# Reshaping a nanobody against YcgZ

A histidine sits among leucines on the helical surface of YcgZ, a putative two-component-system connector protein from Mixta. That surface is the target here, and the binder is a 124-residue nanobody. Nothing has been measured in a lab: every structure and outcome below is a computed prediction.

Target sequence: MMQQQRWTPEAGCKPVQPYAMADSTIPTRQETLGQVVEDILRAGQSVNRKAICSRLLVKLDGAAGTEMETHYHGLLALVLGRE

Starting nanobody: QVQLVESGGSLVQPGGSLRLSCAASGRSLRQYTVGWFRQAPGKEREFVAAIQVYYGITNYADSAKGRFTLSRDNTKNTVYLQMNSLKPDDTAVYYCAAGDPTGVSPDESNYDYWGQGTQVTVSS

This is the structural model for those sequences.
Amino acid sequence: MMQQQRWTPEAGCKPVQPYAMADSTIPTRQETLGQVVEDILRAGQSVNRKAICSRLLVKLDGAAGTEMETHYHGLLALVLGRE
Amino acid sequence: QVQLVESGGSLVQPGGSLRLSCAASGRSLRQYTVGWFRQAPGKEREFVAAIQVYYGITNYADSAKGRFTLSRDNTKNTVYLQMNSLKPDDTAVYYCAAGDPTGVSPDESNYDYWGQGTQVTVSS
């Protein structure tokens, strides 16, 4: 498990490996919420807590046992007003 | 879309027990709150209990507290209502419904998908 940090200049300079990119695959909260809102709008649906919550729960189901699980739980806490 | 089918309703003696099942197909119930409602002859449909399936957060009507218990089996995509200490007043058609996962609302308007109902009769 690499890193609580996204990117560092030193990692970009290493001659070795693509494996240093694992922590850069976790989107920010804003990136995920932006994508969720965009998906709701493209589906022709109203943007509200219900719609956002339902989509995040689907993403969480698909992320069981992955590093994305904590990311989606954090967003659900925000949407449900539990932060 | 999600389709819901209730089962487990039957005739029982006062003081008896039943377990109702709400089985879903099409989508996982983990993305919904599942509610149980009941309608006795000549009465309005009333809230019994609800569970936010992913987190297990529950709400029980006063008439159900201490006697009825919600549970879930995610591998079967099913929610259960265990009903103990049944009384004649519990006689009704019981419906399960799935809807808004942001809470455990007693309001029917927060539920989008409904089953056909299962009959529970408590009689001597």

Residues are numbered sequentially along each chain, without an antibody numbering scheme. Each round makes replacements in the current lead, the best design so far, and is judged against it.

## 1. S28→K and D100→L

The binder's S28, in the CDR1 loop, grazes target D61, while D100 in CDR3 rests against target K50. Replacing both is predicted to be very detrimental to binding. No reliable complex emerges. Losing an acid beside a lysine could explain this, but the two effects cannot be separated.

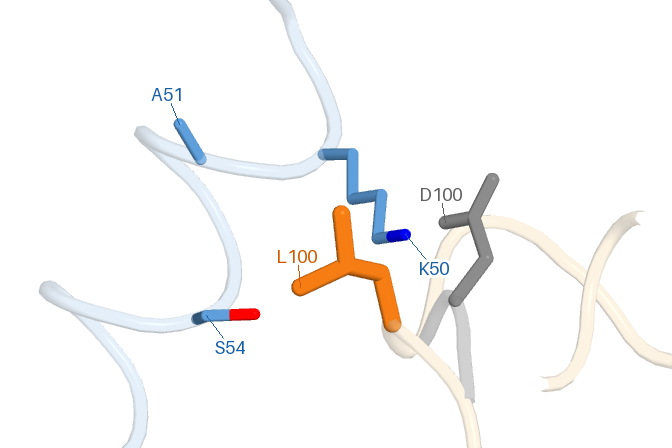
D100→L overlaid on the earlier pose near target K50, A51 and S54, with the old side chain gray, the new one orange and target residues blue. In every panel, a dashed line is a polar contact in that particular model; the text counts only contacts that most of the models share.

## 2. S28→H

This time the serine at the edge of target D61 changes alone. After S28→H, the binder is expected to bind more loosely. Histidine also only brushes D61, so the contacts don't explain the drop.

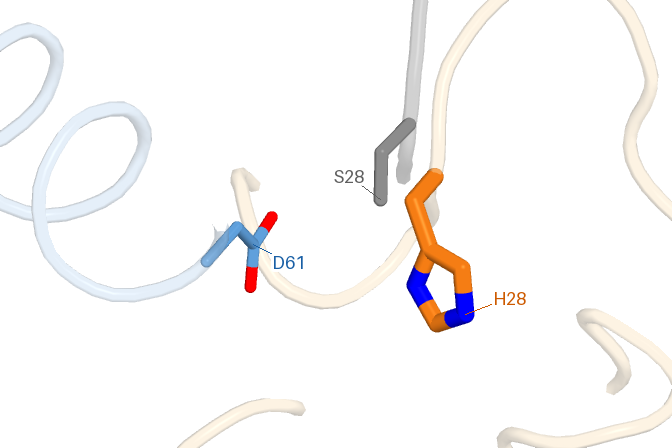
S28→H beside target D61.

## 3. D100→S and D112→S

Both CDR3 aspartates meet target K50, D100 by packing and D112 through a salt bridge. The double replacement is probably far looser than the current lead, by prediction. The model cannot place it with confidence, plausibly because serines cannot balance the lysine's positive charge.

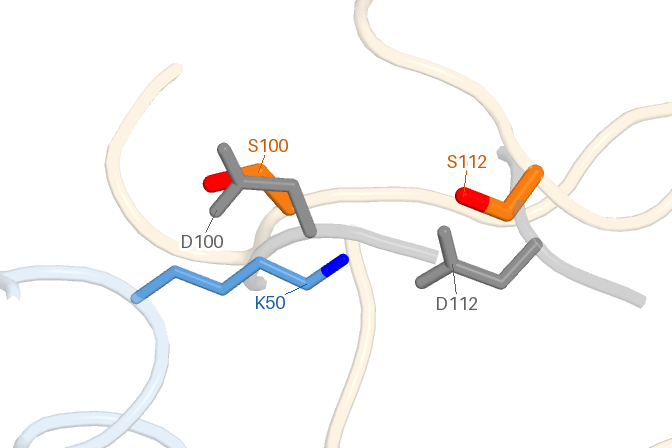
D100→S and D112→S around target K50.

## 4. D100→G

Glycine removes the side chain that lies against target K50, leaving binder D112 in place. The modelled effect on binding is severely detrimental, with no dependable pose. One aspartate appears insufficient, although glycine may also make the loop too flexible.

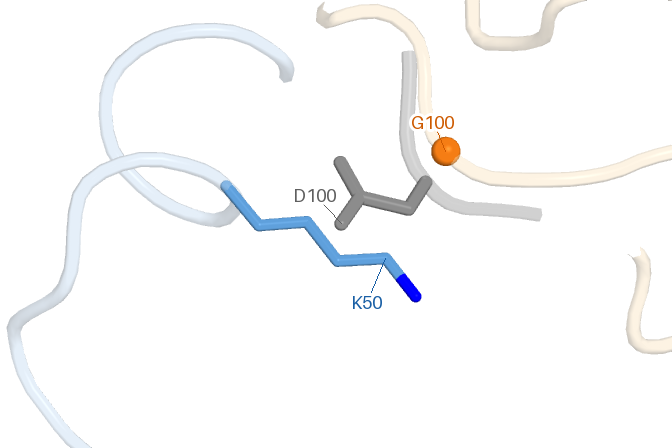
D100→G next to target K50.

## 5. Y54→M and T102→L

The binder's Y54, in CDR2, packs against target L57, L60 and H73. Its T102, in CDR3, touches target R49, C53 and L80. With both replaced, the binder is predicted to bind about as before.

M54 keeps the leucines but leaves H73. L102 keeps R49 and C53 and trades L80 for K50, while binder Y55 picks up L80. Nonpolar side chains seem tolerable here, though a gain could be masking a loss. The starting design remains the lead.

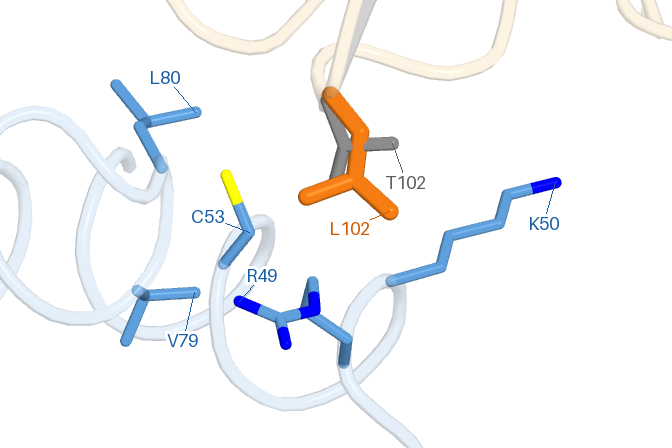
T102→L among target R49, K50, C53 and L80.

## 6. T102→D

Now only the threonine against target R49, C53 and L80 changes. The prediction for T102→D is much looser binding, and no convincing pose. An acid might seem suited to R49, but burying charge against cysteine and leucine probably costs too much.

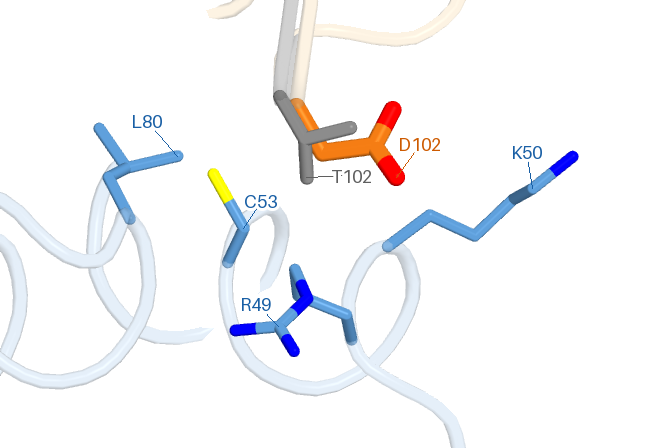
T102→D near target R49, K50, C53 and L80.

## 7. R30→M

The binder's R30, in CDR1, packs against target D61 and forms a salt bridge with it. R30→M is predicted to be beneficial for binding and becomes the current lead.

Methionine keeps the packing without the bridge, and binder Q31 gains a backbone hydrogen bond to target S54. The loop may settle better this way, and an exposed salt bridge can be worth little because water competes for both charges.

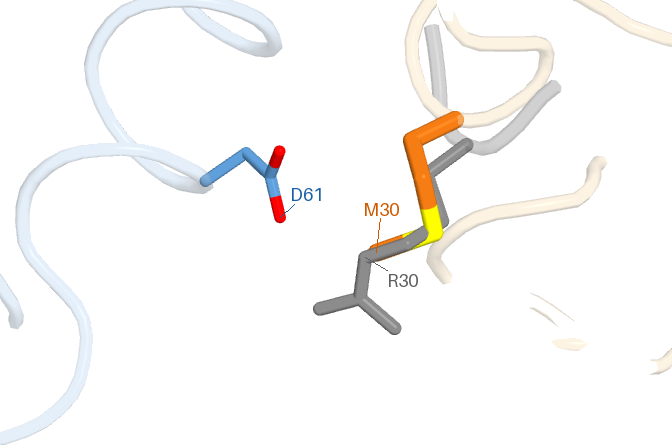
R30→M beside target D61.

## 8. Y54→R

Arginine replaces the binder's ring against target L57, L60 and H73. After Y54→R, modelled binding is far weaker. No trustworthy pose remains, likely because a leucine-rich patch offers little to compensate a buried positive charge.

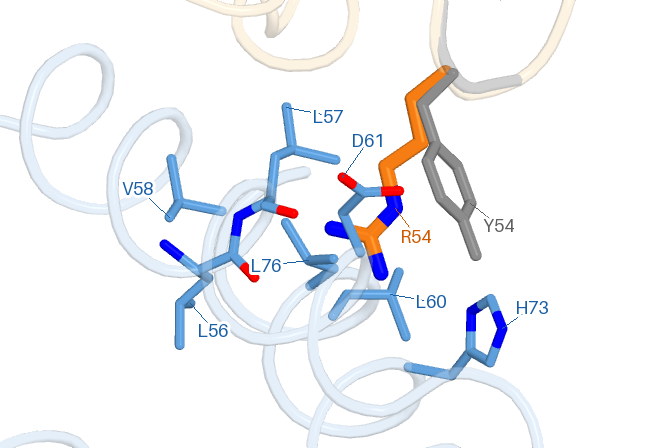
Y54→R overlaid on the earlier pose near target L57, L60, H73 and L76.

## 9. Y32→F

The binder's Y32, in CDR1, makes no lasting contact with the target. In the model, Y32→F is practically indistinguishable from the current lead, which stays. Phenylalanine makes no steady contact either. Binder Q31 loses its backbone bond to target S54, suggesting that this bond matters little.

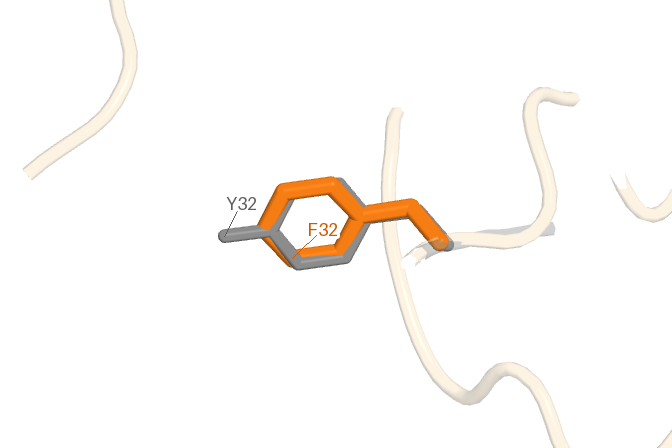
Y32→F, with no target residue close enough to draw.

## 10. Y55→L

In CDR2, binder Y55 lies against target L57, H73 and L76 and hydrogen bonds to H73. Y55→L is computed to be highly detrimental to binding.

Leucine only skims target H73, L76 and L80. Binder Y54 gains L76, but M30 and Q31 lose their contacts with target D61 and S54. Leucine apparently gives up a polar interaction without supplying another.

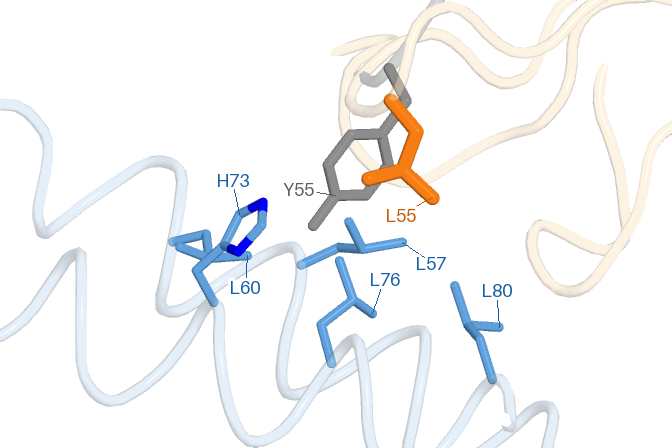
L55 after Y55→L, near target L57, H73, L76 and L80.

## 11. M30→Y and D112→Q

Binder M30 rests on target D61, and binder D112 pairs with target K50. After both replacements, the binder is expected to bind much more loosely. Its placement becomes uncertain. Neutralizing D112 is a plausible cause, but the bulky tyrosine could also be responsible.

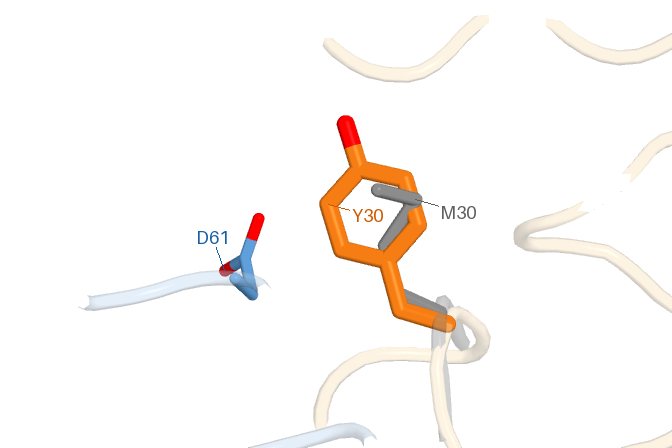
M30→Y beside target D61.

## 12. D100→Y

A large aromatic replaces the aspartate against target K50. D100→Y comes out far looser than the current lead in the prediction, without a credible pose. Both glycine and tyrosine now fare badly as single replacements, suggesting a need for aspartate's charge and compact shape.

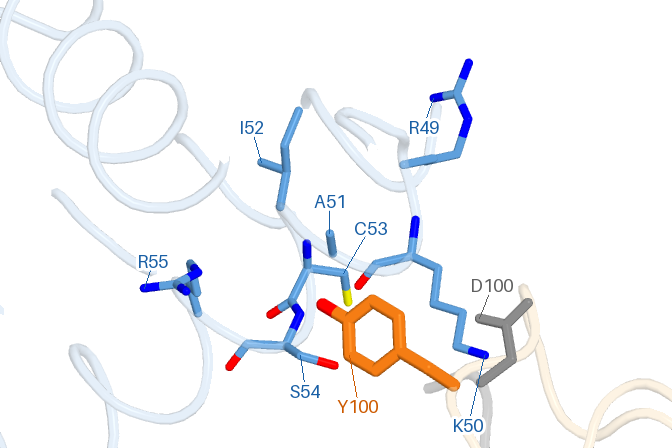
D100→Y overlaid on the earlier pose near target R49, K50, C53 and S54.

## 13. Y55→E

Glutamate replaces the binder tyrosine that touches target L57 and L76 and hydrogen bonds to H73. Y55→E is predicted to benefit binding and is carried forward with M30.

E55 forms a salt bridge with R82, in a target loop. Binder Y54 takes over the H73 hydrogen bond and adds packing against target L76 and L80. Meanwhile, binder M30 lets go of target D61, and binder Q31 and P101 leave target S54. The likely gain is a division of labor, with one tyrosine covering the leucines while its neighbor secures a charge.

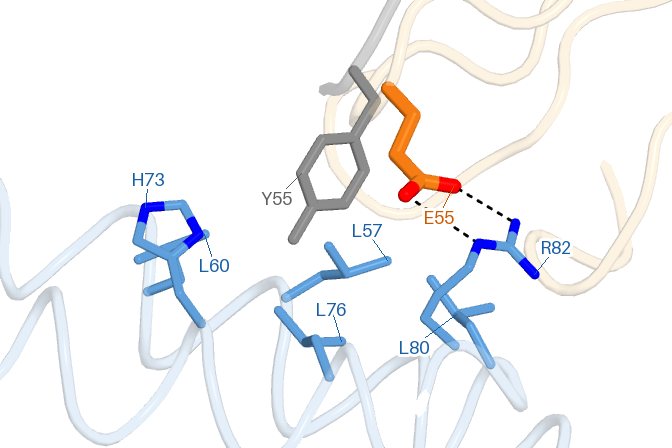
Y55→E with target L57, H73, L76, L80 and R82.

## 14. S28→H

The replacement from round 2 is tried in the current lead, where binder S28 still grazes target D61. After S28→H, the binder is expected to bind tighter, so the histidine is kept.

H28 now packs against D61 and hydrogen bonds to it. Binder M30 gains target L60 and D61, and binder Q31 gains target L57. The intervening replacements have probably repositioned CDR1, showing how an outcome can depend on its background.

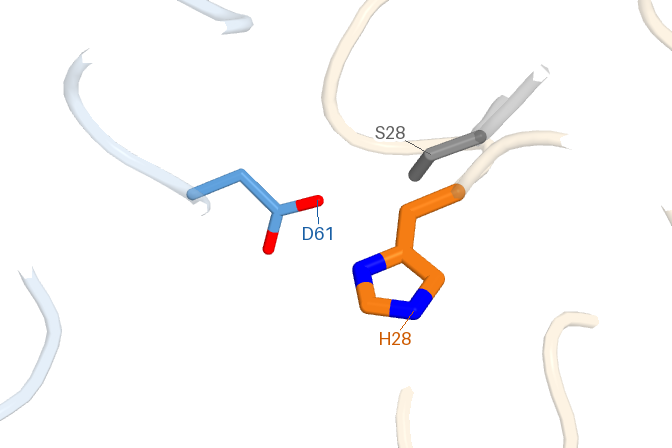
S28→H next to target D61.

## 15. E55→I

Isoleucine replaces the binder glutamate paired with target R82. The model rates E55→I much looser than the current lead.

I55 packs against target L80 and R82, and the binder's own I57 also reaches R82. However, the salt bridge is gone, as are the hydrogen bonds from binder H28 and Q31 to target D61. As with leucine earlier, nonpolar contact seems a poor substitute for a polar partner.

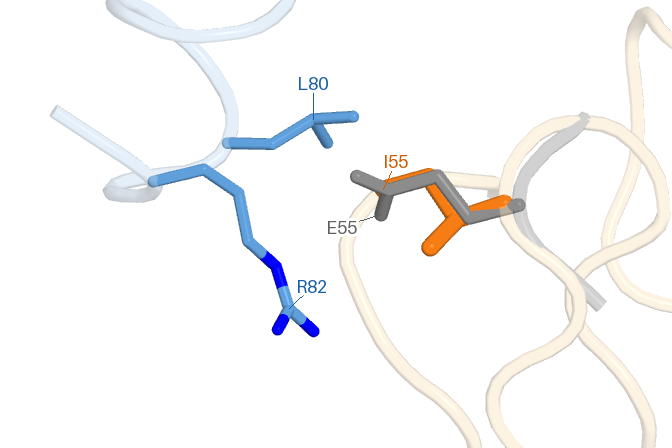
E55→I near target L80 and R82.

## 16. Y54→F

Binder Y54 now touches target L57, L60, H73, L76 and L80, and hydrogen bonds to H73. Removing its hydroxyl is predicted to be very detrimental to binding.

No reliable pose survives, which points to that hydrogen bond as an anchor. Methionine may have been tolerated in round 5 because binder Y55 was still available to bond with H73.

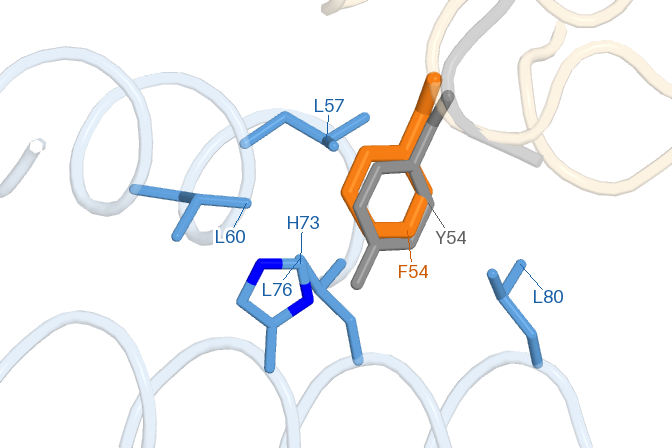
Y54→F among target L57, L60, H73, L76 and L80.

## 17. M30→R and T33→S

Binder M30 packs against target L60 and D61, while T33, also in CDR1, has no steady target contact. After both replacements, modelled binding is about the same, and the lead is unchanged.

R30 keeps L60 and restores the D61 salt bridge, but binder H28 loses its hydrogen bond to D61. S33 makes no lasting contact. One polar interaction may simply be replacing another.

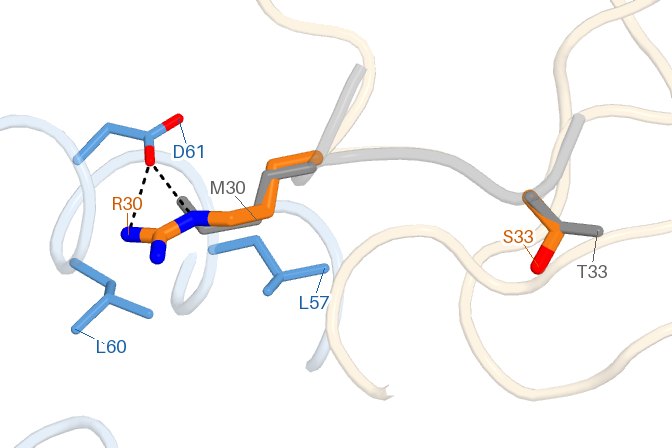
M30→R and T33→S with target L57, L60 and D61.

## 18. Y54→W and T102→D

Binder Y54 spans the target's leucines and bonds to H73, while binder T102 now touches target R49, K50 and C53. This pair is predicted to be far looser than the current lead, with no settled pose. T102→D was damaging alone earlier, so little can be concluded about tryptophan.

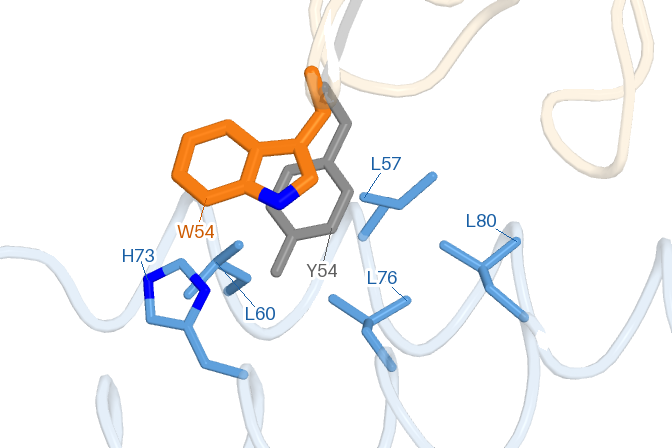
Y54→W overlaid on the earlier pose among target L57, L60, H73, L76 and L80.

## 19. M30→R and Q52→M

Binder M30 lies against target L60 and D61, and binder Q52, in CDR2, just reaches target L80. Together, the replacements are predicted to be beneficial for binding, and both are kept.

R30 again touches L60 and bridges to D61, while binder H28 loses its hydrogen bond. M52 packs against L80. Given round 17, methionine's nonpolar fit is the likelier source of the gain, but it is never tested alone.

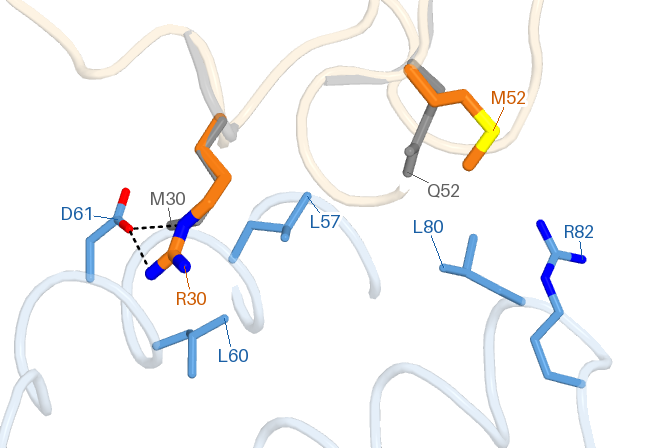
M30→R and Q52→M with target L57, L60, D61, L80 and R82.

## The resulting design

The round 19 design is the best overall, with a confidently modelled interface and much stronger predicted binding than the start. It carries S28→H, Q52→M and Y55→E, with position 30 back at arginine.

Final nanobody: QVQLVESGGSLVQPGGSLRLSCAASGRHLRQYTVGWFRQAPGKEREFVAAIMVYEGITNYADSAKGRFTLSRDNTKNTVYLQMNSLKPDDTAVYYCAAGDPTGVSPDESNYDYWGQGTQVTVSS

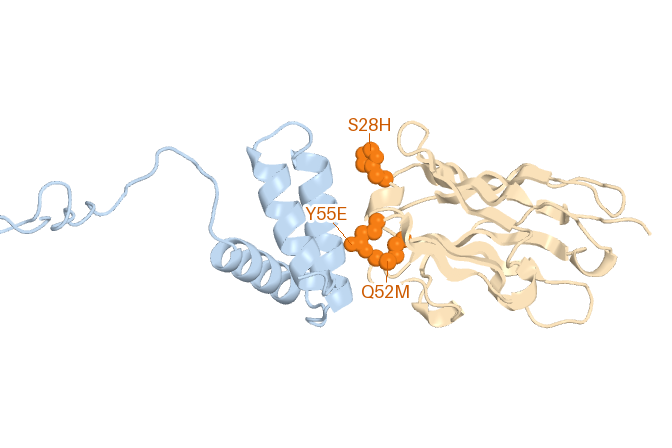
The final complex, with the target pale blue, the binder pale orange and side chains that differ from the start as orange spheres.

## What this target wants

The predictions favor a nonpolar center with well-matched charges around it. Binder Y54 covers target L57, L60, L76 and L80 and hydrogen bonds to H73. Binder P101 and T102 cover target C53, and M52 adds packing at target L80.

Around that center, the model favors binder D100 and D112 at target K50, although D112 is never changed alone, and binder E55 at target R82. Target D61 takes a hydrogen bond from binder Q31 and accommodates arginine or methionine at binder position 30. Histidine at 28 helps only in the later background.

The predictions argue against replacing the binder's D100, putting arginine at 54 or aspartate at 102, and using leucine or isoleucine at 55. Once E55 is present, they also favor keeping the hydroxyl of Y54.